Student: The target, an Imm30 family immunity protein from the Telluria group, offers a mostly helical surface where greasy side chains lie among acids, bases and amides. How does a minibinder cover the former while satisfying the latter?

Target: MNTILKSKFLELTSAIKKNDLNSVGSIDAVLADIAKENDPSTVAVLLLSLDDNFDFDEGVFSIIHTAEAFDDQTYIPGFLATIPHLFQSSPRWASIVLIRILNHAGSKEALIKSLMQSPEPTKKAVEQLCNQINDQSTDFLSKTVAVLVATK

Starting binder: MELKDLVEEFKKIFDKFVKNELTLDEFLEKVEEFIEALRENGHIDAANTQRFLVELKMAQYLNDPRKGVIKATRMFLFDADYYIKKGGKGLL

This is the structural model for those sequences.
């Protein structure tokens, strides 16, 4: 990750930490600069910036949208690399990101394939996240069952 | 009927709810009708808004359910506008 990107991620973290009415505008501006670099390594860092304690959901969705703009061959490995940490730090946003992957058939297939080859901590984190999602509503079972099988 | 047209019709309903022209129960019924309209018109990925429905359910247990439902719906519509313009992963 180049020096420009490192500086922009410091700005992103600062805007999230401020957590005020100006944060969303600051986040959007920084994300535009990050996206211009078109650097696949930013997916993981973007997802690790998600924060359940941030009050302005539009800003968090802008972060998610920026990461999701990468093709699944970049996005899915980035998600799986971060999920053991993200599940512990920000389980609400972790669940939303996973649900968004499961809502898209191509992305769900890519997730399942990559998950079968993933380390045990990653499989466990995804399993626990699926269980948390299913605890919120049994309606999610149709989306999570194949993923749960892939964690075995 | 196109996804963007269905979402625009739902935005009009949401505006009425924000203006207190619909009760909470009336608005929630309109949400269910909107999801079914998405499904009936072949927008299956968009109709898979189960997280939105969970957020609405959770908001109803707050001290101010109306404020919570408004917040959840604004979040959903923000994501819907992005999805309509850019495609990609599903709504919320």
């Amino acid at each position: 990750m180049n020096t420009i990107l490192k500086s922009k991620f410091l700005e992103l973290t600062s805007a999230i930490k401020k957590n005020d009415l100006n944060s969303v505008g600051s986040i959007d501006a920084v994300l535009a600069d990050i996206a211009k670099e078109n650097d696949p390594s930013t997916v993981a860092v973007l997802l690790l910036s998600l924060d359940d304690n941030f009050d302005f959901d539009e800003g968090v969705f802008s972060i998610i949208h920026t990461a999701e703009a990468f093709d699944d061959q970049t996005y899915i490995p980035g998600f799986l690399a971060t999920i053991p940490h993200l599940f512990q730090s920000s389980p609400r946003w972790a669940s939303i990101v996973l649900i968004r992957i499961l809502n898209h058939a191509g992305s769900k297939e890519a997730l399942i394939k990559s998950l079968m080859q993933s380390p045990e901590p990653t499989k466990k984190a995804v399993e626990q996240l699926c269980n948390q999602i299913n605890d919120q509503s049994t309606d999610f079972l149709s989306k999570t069952v194949a993923v749960l099988v892939a964690t075995k | 009927m196109e996804l963007k047209d269905l979402v625009e019709e739902f935005k009009k309903i949401f505006d009425k709810f924000v203006k207190n022209e619909l009760t909470l129960d009336e608005f929630l019924e309109k949400v269910e009708e909107f999801i079914e309209a998405l499904r009936e018109n072949g927008h299956i990925d968009a109709a898979n808004t189960q997280r939105f429905l969970v957020e609405l359910k959770m908001a109803q247990y707050l001290n101010d359910p109306r404020k919570g439902v408004i917040k959840a719906t604004r979040m959903f519509l923000f994501d819907a506008d992005y999805y309509i313009k850019k495609g990609g992963k599903g709504l919320l």

Tutor: We can examine that one mutant at a time, each built on and compared with the best so far, the working design. All structures and effects on binding here are computed, not measured.

Student: Would N to R at position 48, D to S at 79 and L to I at 91 strengthen the binder's grip?

Tutor: No, the predicted grip is far weaker, with no reliable placement on the target. Originally, the backbone of N48 hydrogen-bonds to target N103, and D79 engages target F61, H65 and R100. Serine cannot keep the salt bridge to R100, a plausible cost, but any of the replacements could be responsible.

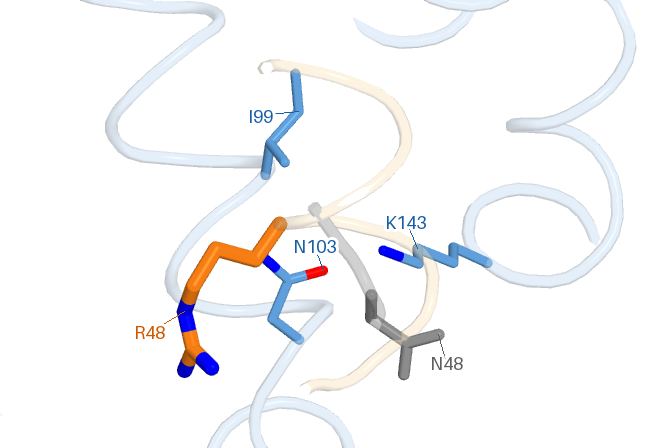
N to R at position 48, overlaid on the earlier pose near target I99, N103 and K143, with old side chains gray, new ones orange and target residues blue. In every panel, a dashed line is a polar contact in that particular model; the text follows the consensus of the predictions, so the two can differ.

Student: If we change Q to K at position 50 and G to T at 88, do we lose affinity?

Tutor: Yes, predicted affinity falls sharply, and the pose is again uncertain. Binder Q50 hydrogen-bonds to the backbone of target D139 and rests against F140, while G88 only grazes target H104. Lysine may fit poorly, or threonine may restrict the loop.

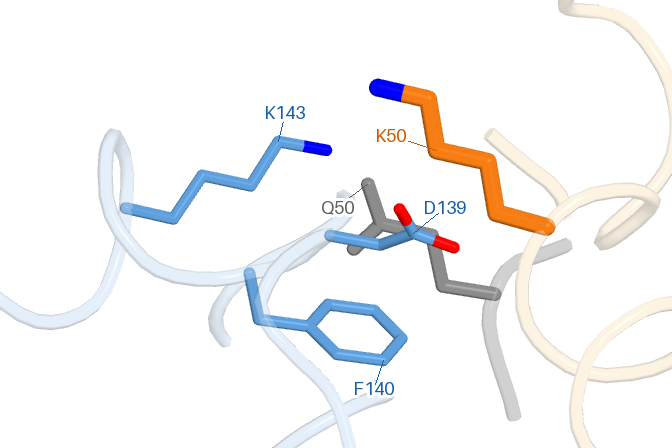
Q to K at position 50, beside target D139, F140 and K143.

Student: Is the mutant with only D to N at position 45 worse at binding?

Tutor: Yes, it is predicted to be much worse, without a dependable pose. Binder D45 merely brushes target N103, so its contacts don't explain this.

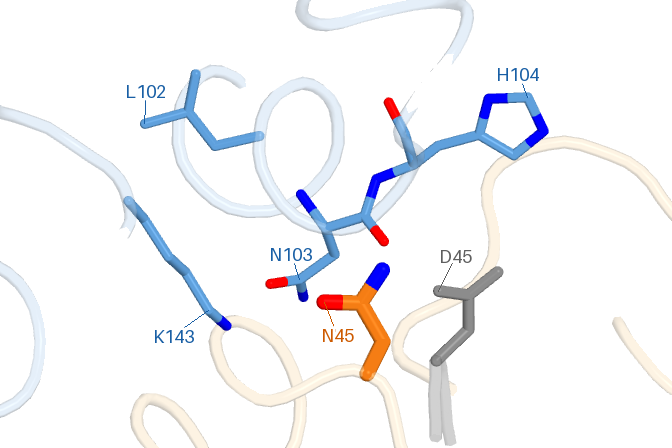
D to N at position 45, overlaid on the earlier pose near target N103, H104 and K143.

Student: Would D to N at position 45 strengthen the grip alongside L to R at 91 and L to Q at 92?

Tutor: No, the modelled grip weakens. Binder N45 hydrogen-bonds to target K143, and R91 reaches target E68, D72 and Y75. But binder K89 loses those same partners, so the arginine seems only to displace it, while position 92 gives up target F61.

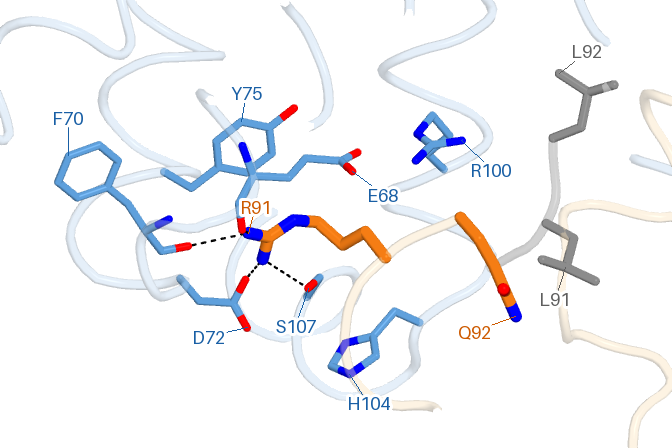
L to R at position 91 and L to Q at 92, with the old binder overlaid on the new pose near target E68, D72 and Y75.

Student: If we change A to E at position 59, do we lose affinity?

Tutor: No, we gain a great deal in the prediction, and this becomes the working design. Alanine has no steady contact, whereas glutamate, further along the same helix as N48, accepts a hydrogen bond from target Q136. The pose also shifts: binder R39 pairs with target D139, and binder R51 leaves target I96, Q136 and the like-charged R92. Relieving that repulsion may contribute.

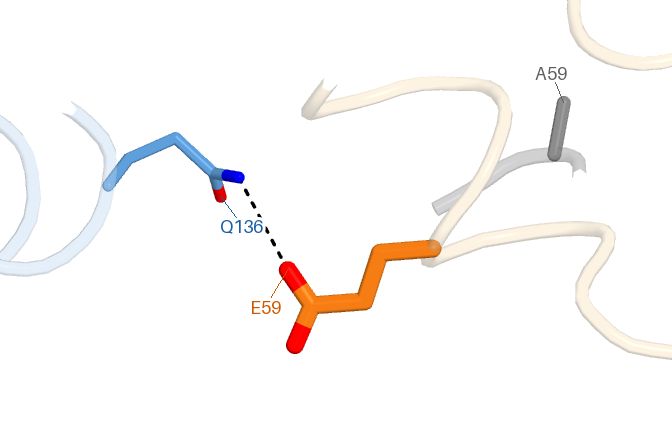
A to E at position 59, with the old binder overlaid on the new pose beside target Q136.

Student: Is the mutant with D to H at position 45, Q to K at 60 and M to F at 75 worse?

Tutor: Yes, it is predicted to be worse. Histidine trades a salt bridge with target K143 for hydrogen bonds. K60 bonds to the backbone of target D52 but brings positive charge beside target R92. F75 keeps target F61 and W93, exchanging D57 for I64. These effects can't be separated.

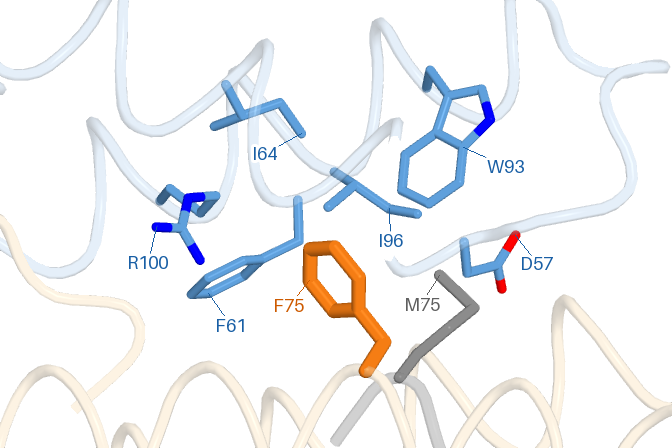
M to F at position 75, among target D57, F61, I64 and W93.

Student: Would D to N at position 45, E to K at 55 and T to V at 73 strengthen the grip?

Tutor: Yes, predicted binding strengthens, and all are carried forward. N45 hydrogen-bonds to target K143, replacing the salt bridge, and to the backbone of target N103. Where E55 hardly reaches target Q136, K55 lies against it and bonds through its own backbone. V73 makes no steady contact. No one replacement earns the credit, but asparagine at 45, so costly in the starting design, is acceptable in this setting.

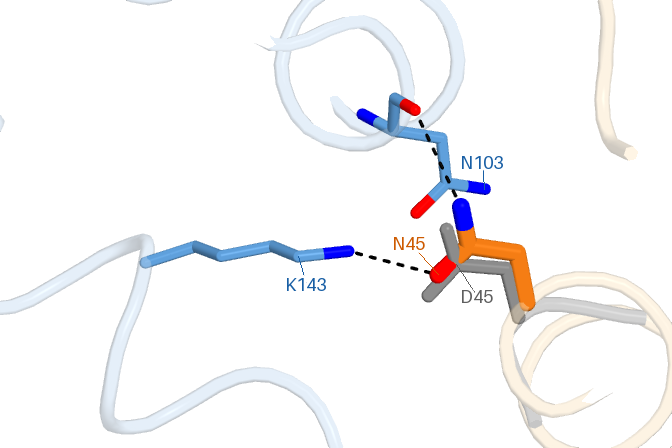
D to N at position 45, beside target N103 and K143.

Student: If we change Q to D at position 60 and Y to L at 82, do we lose affinity?

Tutor: Yes, computed affinity falls, although D60 adds a salt bridge with target R92. Leucine still touches target H65, but may suit it less than tyrosine's flat ring. Aspartate is also a poorer helix former than glutamine.

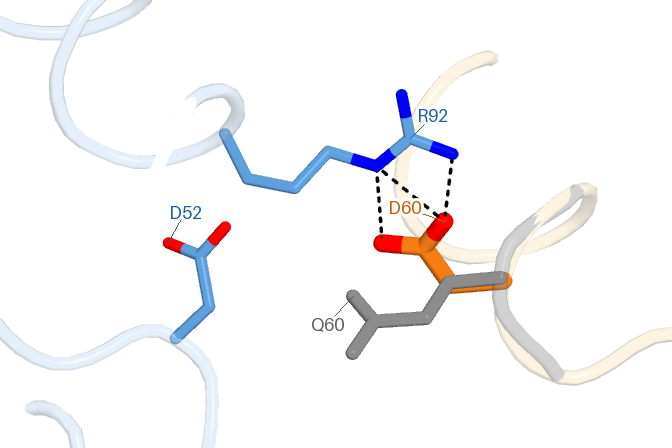
Q to D at position 60, near target D52 and R92.

Student: Is the mutant with N to S at position 48 worse?

Tutor: No, it is predicted to be equivalent, and N48 stays. Both side chains sit against target D139 and F140, suggesting that a small polar residue suffices.

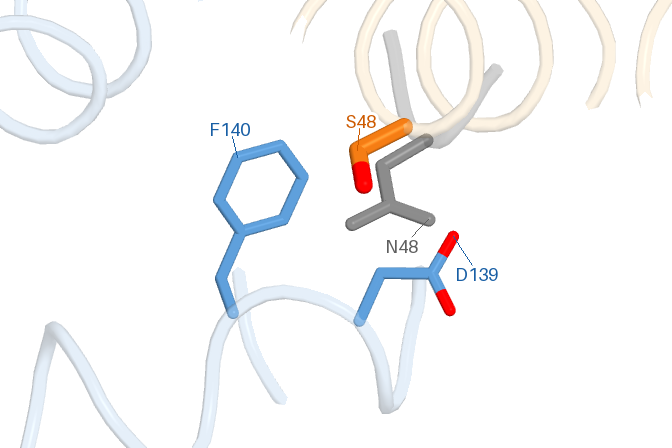
N to S at position 48, beside target D139 and F140.

Student: Would K to V at position 71 strengthen the grip?

Tutor: No, predicted binding stays roughly where it is, so we keep lysine. Valine forfeits a hydrogen bond to the backbone of target D55 and a salt bridge with target D57. Binder R74 takes over that bridge, which probably compensates.

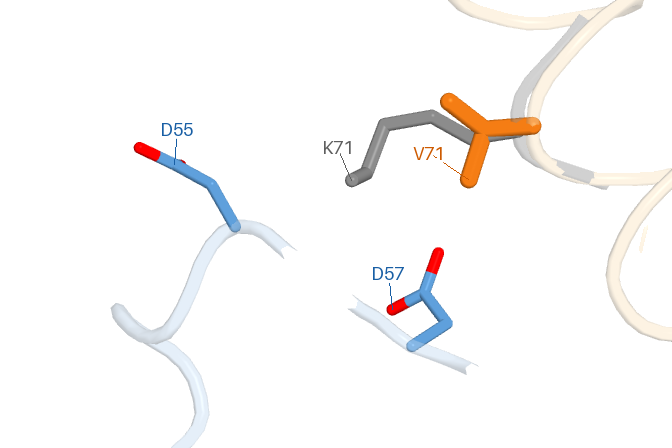
K to V at position 71, near target D55 and D57.

Student: If we change N to K at position 48 and M to F at 75, do we lose affinity?

Tutor: Yes, modelled affinity drops. K48 adds a hydrogen bond to the backbone of target D139, and F75 additionally reaches target V60 and I64. Yet binder D79 loses its bond to target H65, and L91 its backbone bond to target N103. The rigid ring may disturb its neighbours where methionine adapts, though it is never tried alone.

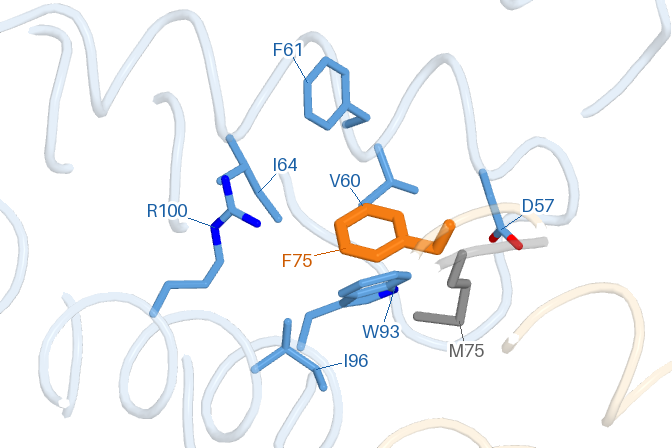
M to F at position 75, among target V60, F61, I64 and W93.

Student: Is the mutant with Q to P at position 60 worse?

Tutor: Yes, far worse in the prediction. Proline still touches target R92, but it lacks the backbone NH that a helix uses. Distortion could explain why binder K55, on the same helix, lets go of target Q136.

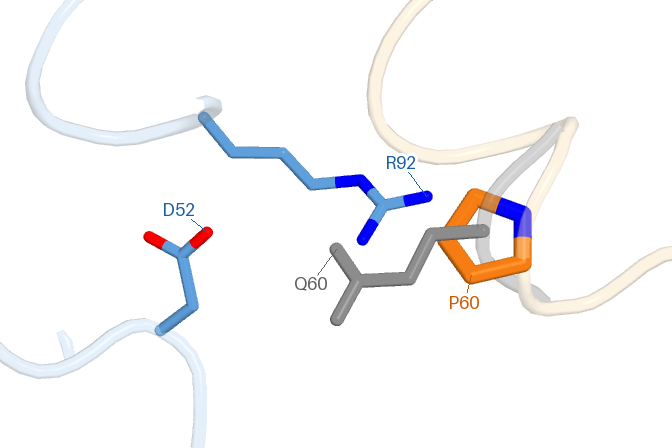
Q to P at position 60, near target D52 and R92.

Student: Would R to E at position 39, Y to R at 82 and K to F at 89 strengthen the grip?

Tutor: No, the predicted grip weakens. Position 39 loses a faint contact with target D139, while R82 gains a hydrogen bond to target H65. F89 spreads across more of the target, including R100, I101 and H104, but cannot keep lysine's salt bridge to target D72. That lost charge is one possible cause.

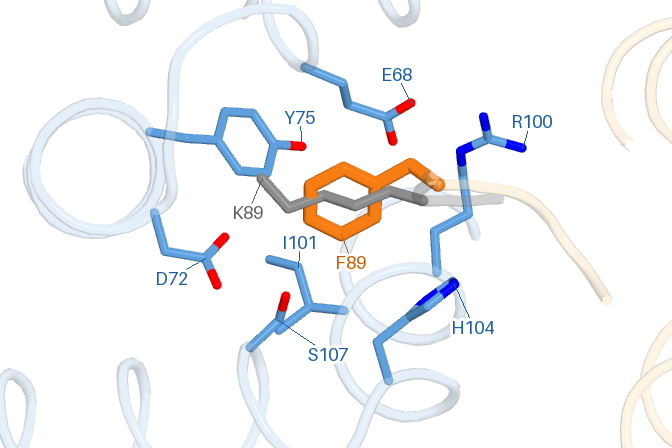
K to F at position 89, among target E68, D72, Y75 and H104.

Student: If we change E to I at position 59, Q to M at 60 and Y to L at 82, do we lose affinity?

Tutor: Yes, the predicted loss is large, and no trustworthy pose emerges. In the working design these positions meet target Q136, R92 and H65, respectively. Isoleucine cannot reproduce glutamate's hydrogen bond, which makes it a suspect, though the other replacements may contribute.

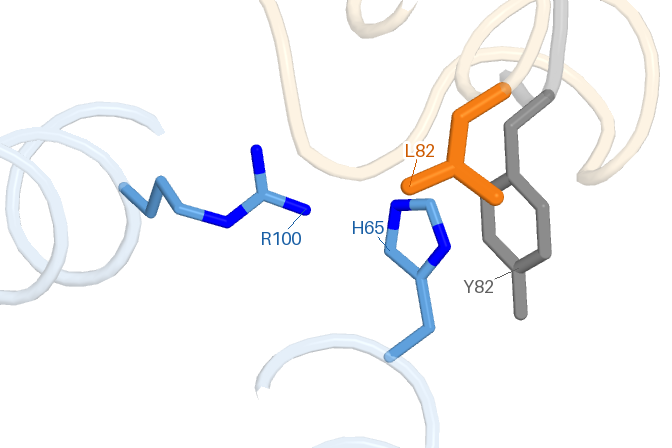
Y to L at position 82, overlaid on the earlier pose near target H65 and R100.

Student: Is the mutant with K to R at position 89 and L to S at 92 worse?

Tutor: No, it is predicted to be better, and becomes the working design. Arginine keeps the salt bridge to target D72 and adds hydrogen bonds to target S107 and the backbones of E68 and F70, as suits a group with several donors. S92 only skims target N103 and H104, but it replaces a leucine with no steady partner and may help too.

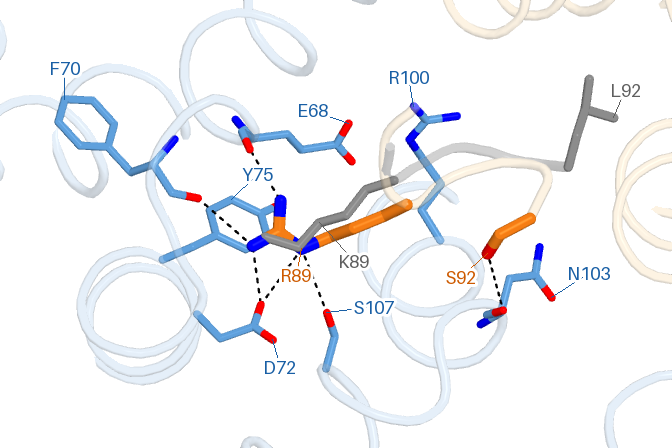
K to R at position 89 and L to S at 92, near target E68, F70, D72 and S107.

Student: Would F to N at position 52 and L to F at 53 strengthen the grip?

Tutor: No, computed binding is about level, so neither is kept. F52 covers target S95, I99, I133, Q136 and F140, of which asparagine retains only F140. F53 keeps target I96 and adds F61, perhaps offsetting the loss.

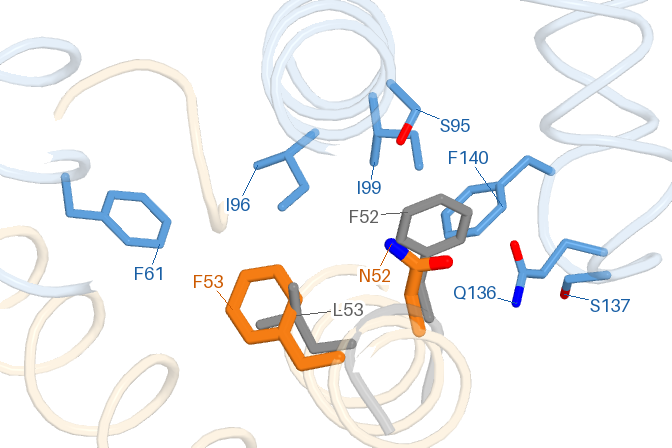
F to N at position 52 and L to F at 53, among target F61, I96, I99 and F140.

Student: If we change L to P at position 53 and K to R at 71, do we lose affinity?

Tutor: Yes, predicted affinity falls steeply. R71 adds a salt bridge to target D55 and a bond to the backbone of F54. However, P53 abandons target I96, and neighbouring binder L56 leaves target R92. A proline disrupting the helix is the likelier cause.

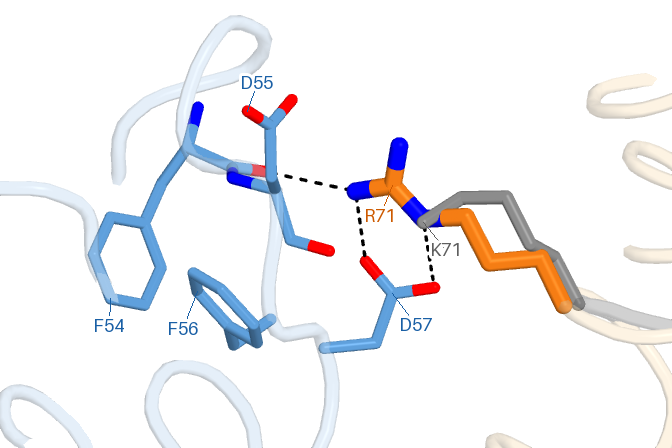
K to R at position 71, beside target F54, D55 and D57.

Student: Is the mutant with L to N at position 56, K to D at 57 and E to N at 59 worse?

Tutor: Yes, it is predicted to be far worse. N56 largely loses leucine's contact with target R92, I96 and Q136. The binder's new aspartate pairs with target R92, but faces like charge at target D57, lysine's former salt-bridge partner. N59 still bonds to target Q136, so lost packing and repulsion seem the stronger explanations.

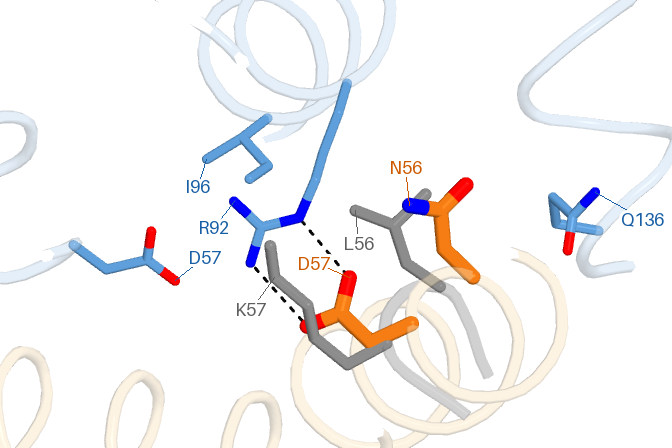
L to N at position 56 and K to D at 57, near target D57, R92, I96 and Q136.

Student: Which design is best overall?

Tutor: The one carrying N45, K55, E59, V73, R89 and S92. It is predicted to bind far better than the start, with a confidently modelled interface.

Final binder: MELKDLVEEFKKIFDKFVKNELTLDEFLEKVEEFIEALRENGHINAANTQRFLVKLKMEQYLNDPRKGVIKAVRMFLFDADYYIKKGGRGLS

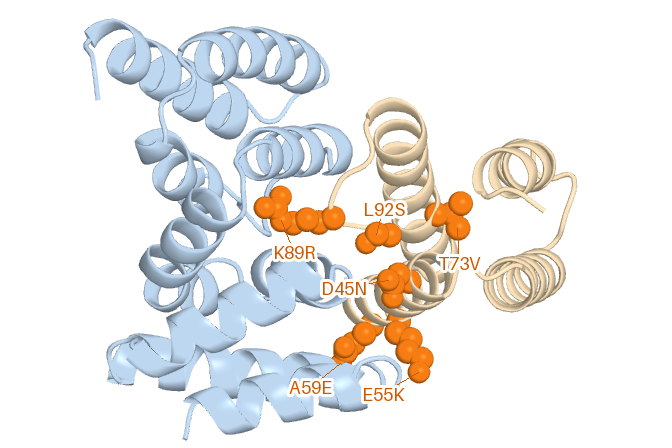
The final complex, with the target pale blue, the binder pale orange and side chains that differ from the start as orange spheres.

Student: So what does this target want from a binder?

Tutor: The predictions favor two helices with a hydrophobic centre. On one, binder F52, L53 and L56 cover the patch around target I96, I99 and F140, with some room to redistribute bulk. On the other, M75 and F78 meet target F61, and Y82 meets target H65.

Around that centre, they favor matched polar partners: glutamate at 59 for target Q136, the clearest single gain; N45 for target N103 and K143; D79 for target H65 and R100; positive charge near target D57; and arginine at 89 for target D72 and the nearby backbone. Position 48 can be small and polar, and 71 tolerates valine.

They disfavor proline within the helix spanning 53 and 60 and, less certainly because those replacements come in groups, an acid facing target D57, phenylalanine at 75 or 89, and leucine at 82. Extra contacts are a poor guide when they come at the expense of existing ones.